A nanobody against a tick molybdopterin synthase subunit

The target was the sulfur carrier subunit of molybdopterin synthase from hard ticks (Ixodidae), a small protein that supplies sulfur for making the molybdenum cofactor.

Target sequence: MPGWLSVRLLLFANARELAGTSEASLIVPAVLRDVDELKQIIFAAHPKLATLEHSAVIAVNESYIEPGVEVTLRQGDEVAFIPAISGG

Starting nanobody sequence: QVQLVETGGGLVQAGGSLRLSCVASGGTFIPLGMGWFRQAPGKERDFVAGINWDEGSAYYQDSVKGRFTISRDNAKNTVYLQMNSLKPEDTAVYYCKAYPVPVDDPYRFRVVWGRGTLVTVSS

Modelled complex:
């Protein structure tokens, strides 16, 4: 897709089990309105991860992405999908 | 604007089958994937089945695996959900979800949901 780039998706904890891999290539736009759009692209590629939508956090190059903040990505960035462990 | 229309819902007895269709129309886009979610009364919308558009791989919630089959027709921009061996707990509104990328604005990703189609499974 023109204007899209490749990032390295890292999958942790039960996200790894649901996706069947610990890492994958992910094609993303360079700019996203917020972290929730990035999650939706991840779910398009790995649909079972949608069950973790409300509990997972995203880090790009080891920096957590705040909700509501525009996300800028570069070729080869590392995108970590980190499920929270729920106590209840 | 991309729109999704689900069809094929209805009332069916337990053990029966239904086939849902979801047609995507409006605008020019490249889908990343499409899938089905369902919402039973008083519950949150849950994943049912999805298809990765590039690989064509199908994914299923454990509770429907072996009973439901997702498939696609690229020429018609349509995804199907074949539901066999239906149970009363499958009763829900079924929603189609798409991940289109608009060709005229590839930097603007947007999730689209259909309006839903009701499936009722009686005992």
């Amino acid at each position: 897709m023109p204007g899209w780039l490749s990032v390295r998706l890292l999958l942790f904890a039960n996200a790894r089990e649901l996706a069947g891999t610990s890492e994958a290539s992910l094609i993303v736009p360079a700019v996203l309105r917020d972290v929730d759009e990035l999650k939706q692209i991840i779910f398009a590629a790995h649909p079972k991860l949608a069950t973790l939508e409300h509990s997972a956090v995203i880090a790009v190059n080891e920096s957590y992405i705040e909700p509501g903040v525009e996300v800028t990505l570069r070729q080869g960035d590392e995108v970590a999908f980190i499920p929270a462990i729920s106590g209840g | 604007q991309v729109q999704l229309v689900e069809t094929g819902g209805g009332l069916v007895q337990a053990g029966g089958s239904l086939r849902l269709s979801c047609v995507a129309s409006g605008g020019t886009f490249i889908p990343l994937g499409m899938g089905w979610f369902r919402q039973a009364p008083g519950k949150e919308r849950d994943f049912v089945a999805g298809i990765n558009w590039d690989e064509g791989s199908a994914y299923y919630q454990d509770s429907v695996k072996g009973r439901f089959t997702i498939s696609r027709d690229n020429a018609k921009n349509t995804v199907y959900l074949q539901m066999n061996s239906l149970k009363p707990e499958d009763t829900a509104v079924y929603y189609c979800k798409a991940y289109p990328v608009p060709v005229d604005d590839p930097y603007r990703f947007r999730v689209v949901w259909g309006r839903g189609t009701l499936v009722t499974v009686s005992s």

The site lay along a largely helical stretch of the target, from Gln40, Ile41, Phe43, Ala44 and Ala45 to Pro47, Lys48 and Ala50, and took in the amino terminus from Met1 to Trp4. Residues are numbered sequentially along each chain, not by an antibody scheme. All structures and binding outcomes described here were computed, and none was measured in an assay.

In the starting binder, CDR3 covered one end of the site. Its Lys97, Tyr99, Phe109 and Val111 gathered around target Gln40, while its Val101, Pro106 and Tyr107 met the amino terminus. CDR2 and the framework covered the other end, where binder Asp62 formed a salt bridge with target Lys48. Each mutant was made from the best design so far, called the parent, and compared with it.

Introduced into this binder, P100L and D104E were a large improvement for predicted binding. Neither CDR3 position held a steady contact with the target before or after, although framework Phe47 gained packing against target Thr51. Replacing proline frees the backbone and may have let the loop settle differently, but the effects of the two edits could not be separated. Both were carried forward.

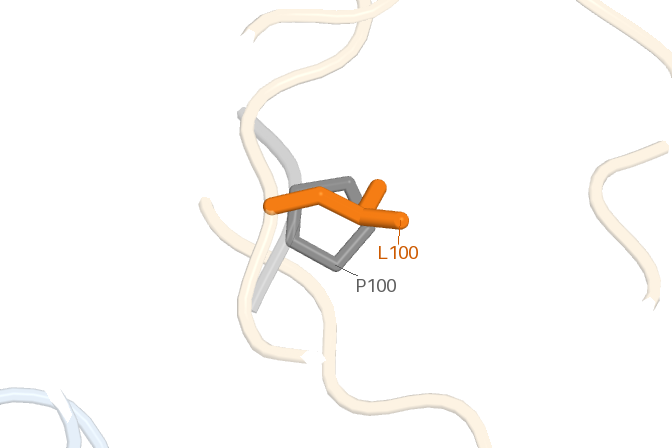
The P100L edit, with no target residue near enough to draw; close-ups show the old side chain in gray, the new one in orange and target residues in blue. The close-ups each come from a single predicted structure, whose polar contacts are dashed; a bond that most other predictions lack is treated as absent in the text.

Judged against the parent, the D54R mutant had a firmer predicted hold on the target. Neither aspartate nor arginine at this CDR2 position made a lasting contact. The charge reversal may have acted at longer range or within the binder, but the contacts did not explain the gain. The edit was kept.

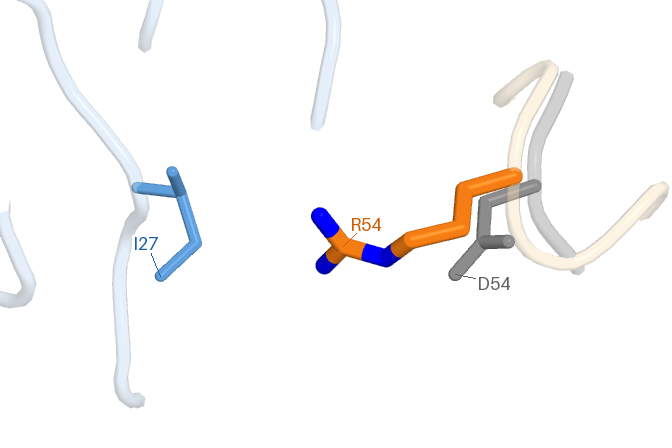
The D54R edit, shown with target Ile27.

After V101H, P106D and F109W, the binder was predicted to hold on far more loosely than the parent. In the parent's CDR3, Val101 had packed against target Met1 and Trp4, Pro106 had touched target Pro2 and made a backbone hydrogen bond to Trp4, and Phe109 had rested on target Gln40 and Ile41. The mutant could not be placed reliably on the target. Larger rings at 101 and 109 may have crowded these surfaces, though no edit was tested alone. The parent was retained.

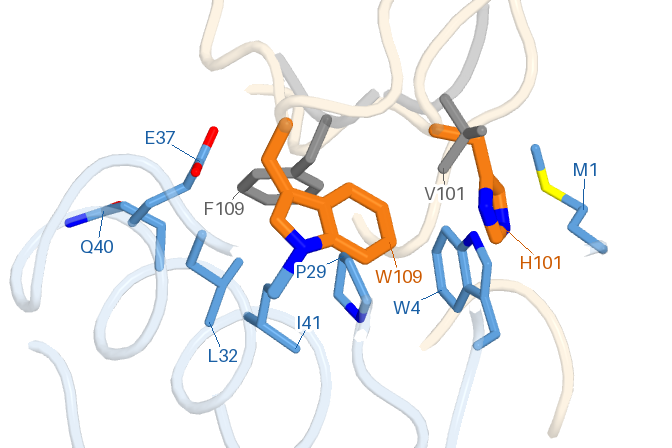
The F109W and V101H edits, with target Met1, Trp4, Pro29, Glu37, Gln40 and Ile41.

The pair G50I and Y59V was strongly unfavorable for computed binding. In CDR2, Gly50 had only grazed target Pro47, while Tyr59 had lain against target Pro47 and Lys48. No dependable bound arrangement emerged for the mutant. Isoleucine may have needed room that was not there, or the short, branched valine may have been a poor substitute for the ring. Neither edit was kept.

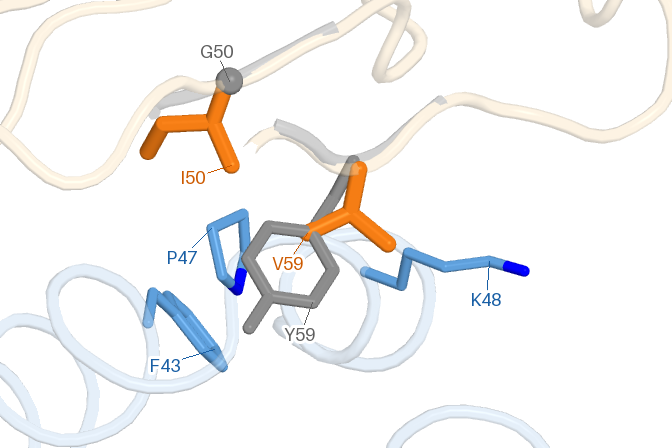
The Y59V and G50I edits laid onto the parent's pose, with target Phe43, Pro47 and Lys48.

With N52Q and Y99R applied, binding was expected to be greatly reduced. Binder Asn52 had hydrogen-bonded to the backbone of target Ala45, and binder Tyr99 had covered target Gln40, Phe43 and Ala44. The mutant's position on the target was uncertain. Glutamine carries its amide one carbon farther out, and arginine would bring a charge to a largely nonpolar patch, so either could have spoiled the fit. Both were dropped.

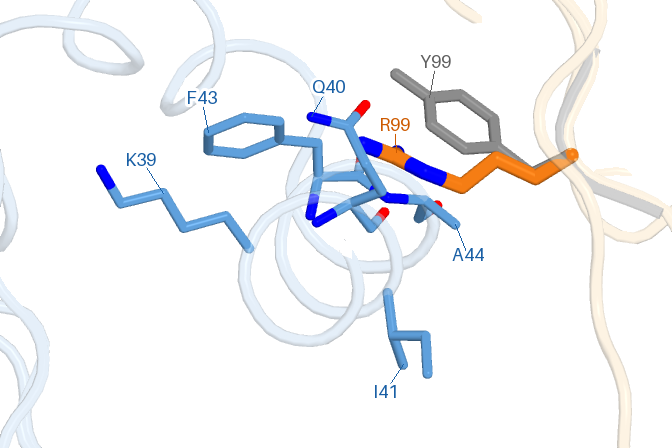
The Y99R edit laid onto the parent's pose, with target Lys39, Gln40, Ile41, Phe43 and Ala44.

Introduced together, R54I, Y59W and Y99W were a setback for predicted binding. Binder position 54 still had no steady partner. Trp59 kept the contacts with target Pro47 and Lys48 and reached Ala19, while Trp99 kept the tyrosine's packing and added hydrogen bonding to target Gln40, including its backbone. Binder Phe109 also reached target Glu37. These added contacts did not explain the decline, which might have reflected the bulk of the indoles or the loss of Arg54. The parent stood.

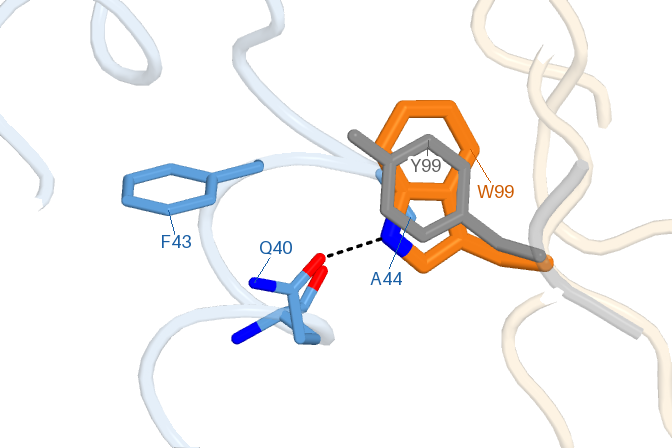
The Y99W edit, with target Gln40, Phe43 and Ala44.

Compared with the parent, the mutant carrying T28S and P106D had a far looser modelled hold. Position 28 in CDR1 made no steady contact in either form. Asp106 lost the proline's packing against target Pro2 and its backbone hydrogen bond to Trp4, binder Tyr107 left target Gly3, and the binder shifted on the site. The shift may have mattered more than any one lost contact, and it could not be assigned to either edit alone. The mutant was set aside.

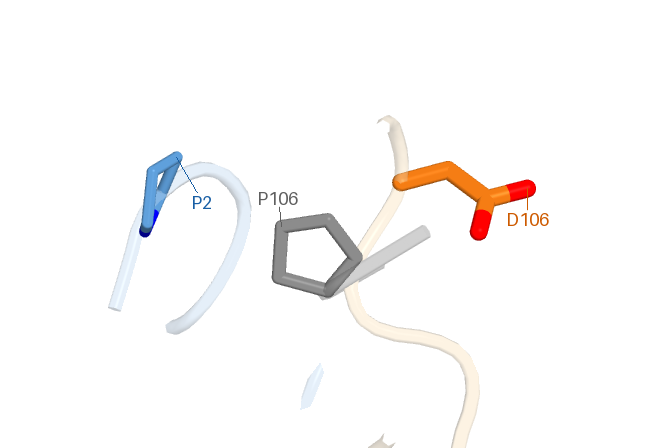
The P106D edit, with target Pro2.

After L32Q, V101T and Y107F, the binder was computed to grip the target much more loosely than the parent did. Leu32 in CDR1 had packed against target Trp4, whereas glutamine merely brushed target Met1 and Ala44. Binder Thr101 kept target Met1 but also lost Trp4, while Phe107 preserved the tyrosine's contacts with target Pro2 and Gly3. Elsewhere, binder Pro106 lost its packing on target Pro2, and binder Lys65 and Arg108 came near the like charges of target Lys48 and Arg33, respectively. Stripping nonpolar partners from Trp4 was a plausible cause, and the edits were discarded.

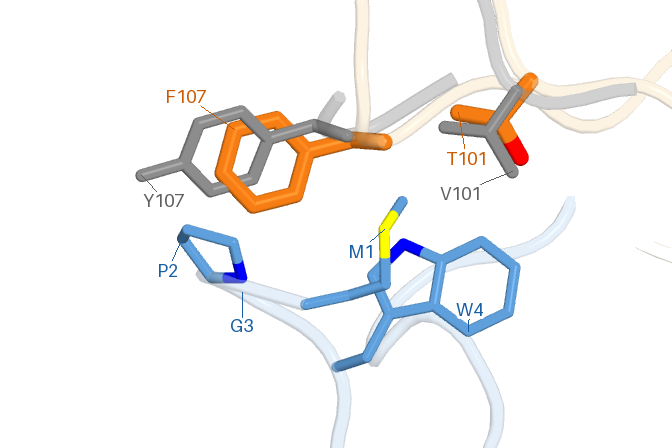
The Y107F and V101T edits, with target Met1, Pro2, Gly3 and Trp4.

Y99G was highly unfavorable for predicted binding. It removed the ring that had lain across target Gln40, Phe43 and Ala44, and no well-defined complex remained. Because the edit came alone, it showed that the parent depended on Tyr99, probably for covering this face of the helix, although glycine may also have loosened CDR3. The tyrosine stayed.

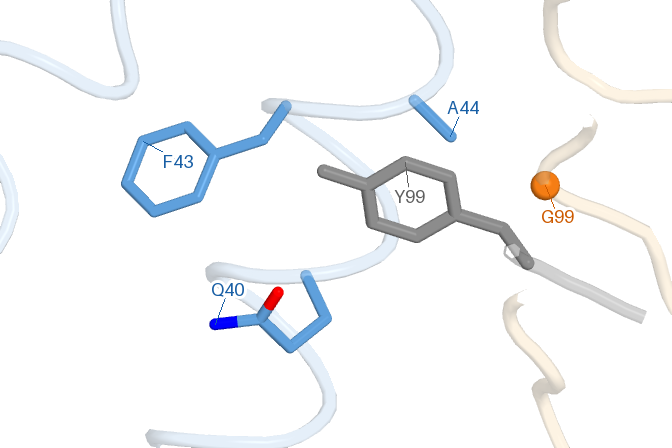
The Y99G edit, with target Gln40, Phe43 and Ala44.

With Y99D and Y107M applied, modelled binding fell sharply. The two binder tyrosines had packed against the target helix and against target Pro2 and Gly3, respectively, and their replacements could not be located with confidence. A short carboxylate is costly to bury beside phenylalanine and alanine, so Y99D was the likelier cause, in line with the glycine result. A contribution from Y107M was not excluded, and neither was kept.

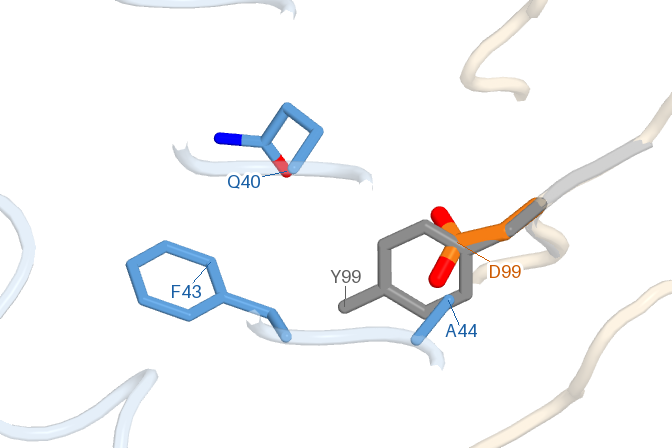
The Y99D edit laid onto the parent's pose, with target Gln40, Phe43 and Ala44.

Introduced on its own, K97L was a major setback for predicted binding. Lys97, at the base of CDR3, had donated a hydrogen bond to target Gln40, and the mutant found no convincing seat on the target. Leucine is shorter and has no side-chain donor, which suggested that the position needed the reach and polar tip of lysine. The parent was unchanged.

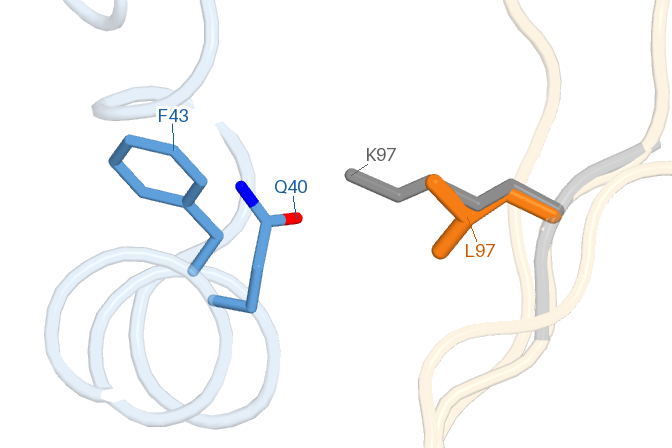
The K97L edit laid onto the parent's pose, with target Gln40 and Phe43.

Judged against the parent, the mutant with E55D, V103L and P106D had a firmer computed hold. Positions 55 in CDR2 and 103 in CDR3 lacked steady contacts before and after, and Asp106 again gave up the proline's contacts with target Pro2 and Trp4. This time binder Ile30 and Tyr107 both gained packing against target Met1, although Tyr107 lost target Gly3. Repacking around the amino terminus may have compensated. P106D had now appeared in both a loss and a gain, so its companions evidently mattered. All three edits were carried forward.

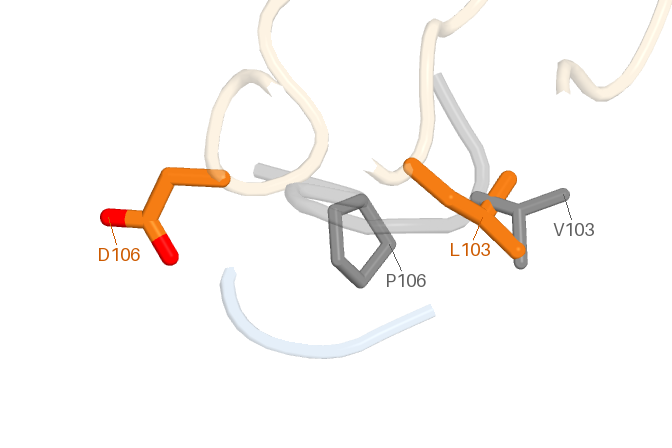
The P106D and V103L edits, with the old binder laid onto the new pose and no target residue near enough to draw.

After G33D, the binder was expected to hold on far more loosely than the parent. Gly33 in CDR1 had made only glancing contact with target Ala44, and the aspartate mutant had no trustworthy placement. The glycine probably allowed the helix to approach closely, leaving little room for a side chain or for the water that a charge requires. The edit was rejected.

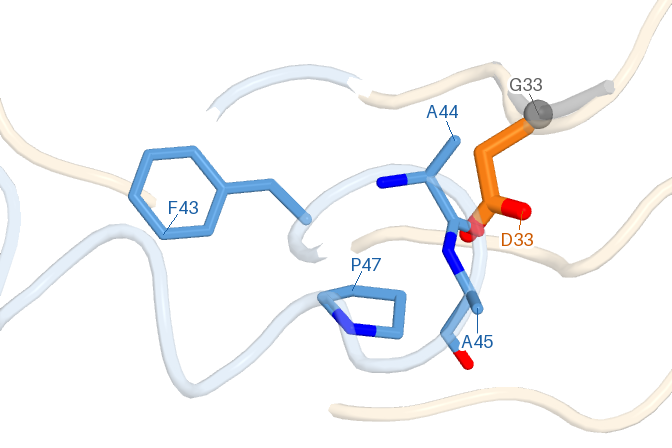
The G33D edit laid onto the parent's pose, with target Phe43, Ala44, Ala45 and Pro47.

Together, Y99F and V111A were very unfavorable for modelled binding. Binder Tyr99 had packed against target Gln40, Phe43 and Ala44, and binder Val111 against Gln40. Although the edits removed only a hydroxyl and two methyl groups, the binding mode became uncertain. The fit around Gln40 thus appeared sensitive to modest trimming, but which edit mattered was unresolved. Both were dropped.

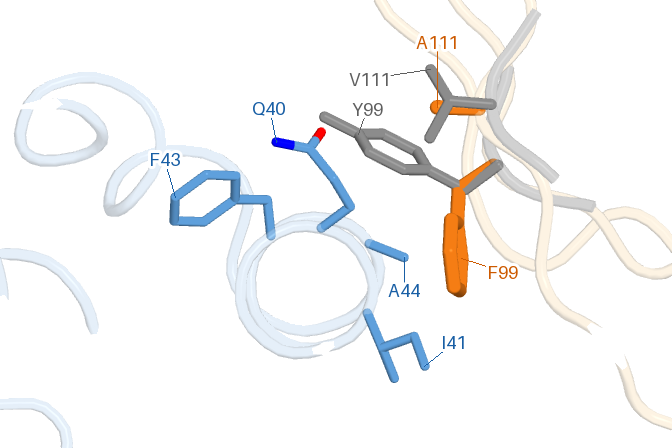
The Y99F and V111A edits laid onto the parent's pose, with target Gln40, Ile41, Phe43 and Ala44.

With F109S applied, predicted binding was greatly reduced. In this parent, Phe109 of CDR3 had touched target Trp4, Glu37, Gln40 and Ile41, bridging the amino-terminal strand and the helix. With serine there, no reliable complex was obtained. A small polar side chain presumably could not fill the space between the two surfaces, and phenylalanine was retained.

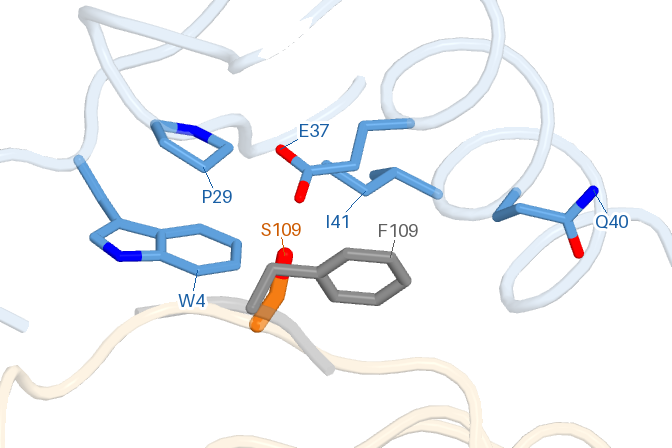
The F109S edit laid onto the parent's pose, with target Trp4, Pro29, Glu37, Gln40 and Ile41.

Introduced into CDR2, N52Y was a large setback for computed binding. Asparagine had both packed against target Ala45 and hydrogen-bonded to its backbone. Tyrosine packed against target Ala44 and Ala45 but made no such bond, and binder Arg108 gained contact with target Arg33. Broader packing apparently did not replace a well-placed amide at the end of the helix. The edit was not kept.

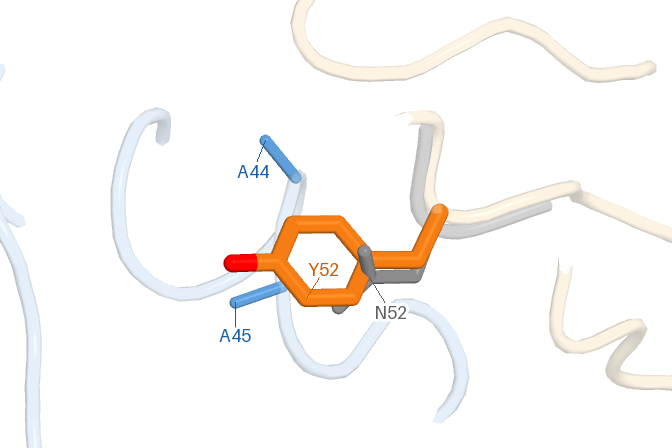
The N52Y edit, with target Ala44 and Ala45.

Set beside the parent, the mutant with Y59D and P102L had a firmer predicted hold. Binder Asp59 preserved the packing against target Pro47 and Lys48 and added a hydrogen bond to the Lys48 backbone. A carboxylate is a good acceptor for a backbone amide and may also have suited the nearby positive charge. Position 102 in CDR3 had no steady contact either way, but losing its proline could have altered the loop, so the gain belonged to the pair. Both edits were kept.

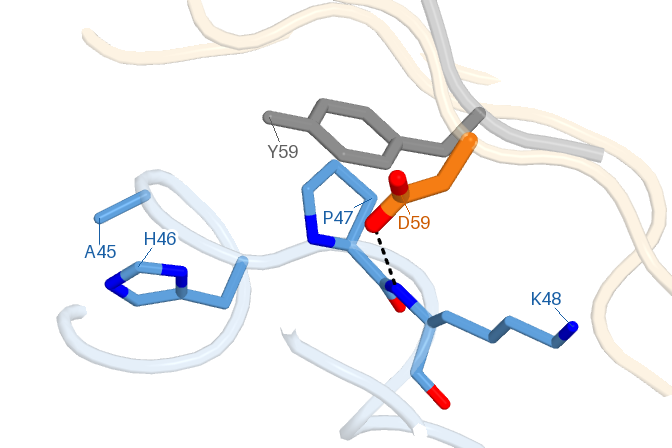
The Y59D edit, with target Ala45, His46, Pro47 and Lys48.

This mutant was the best design overall. It carried D54R, E55D, Y59D, P100L, P102L, V103L, D104E and P106D, and was predicted to bind far better than the starting nanobody, through a confidently modelled interface.

Final sequence: QVQLVETGGGLVQAGGSLRLSCVASGGTFIPLGMGWFRQAPGKERDFVAGINWRDGSADYQDSVKGRFTISRDNAKNTVYLQMNSLKPEDTAVYYCKAYLVLLEDDYRFRVVWGRGTLVTVSS

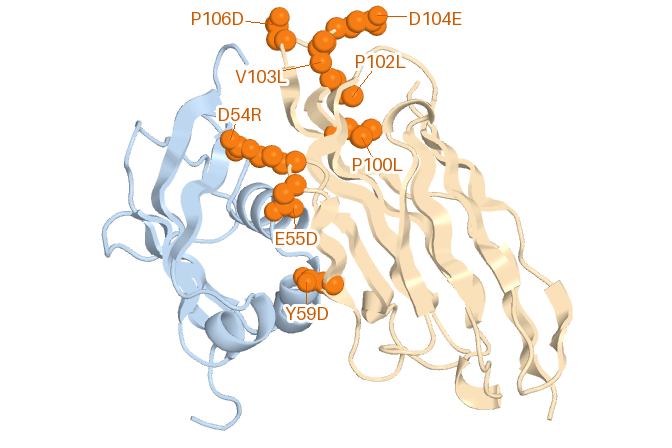
The whole final complex, with the target in pale blue, the binder in pale orange and the side chains that differ from the start as orange spheres.

The predictions favored a binder that kept its grip around target Gln40, with a long hydrogen-bond donor at Lys97 and aromatic rings at Tyr99 and Phe109, each supported by a single-edit mutant. Binder Val111 completed that cluster. Farther along the helix they favored the compact Gly33 against target Ala44 and the short amide of Asn52 at the backbone of target Ala45. On the weaker evidence of combined edits, they favored nonpolar Leu32 and Val101 against target Trp4, and an acceptor such as Asp59 at target Lys48. Framework Phe37, Phe47 and Asp62 also met the site but were never varied.

The changes to avoid, by these predictions, were shrinking the central aromatic residues, putting a charged side chain at binder position 33, and trading the hydrogen bonds of Asn52 or Lys97 for hydrophobic bulk. No mutant that enlarged a contact ring to tryptophan improved on its parent. The predicted gains came with edits lying mostly at CDR2 and CDR3 positions outside the steady contacts, while the central residues were left intact.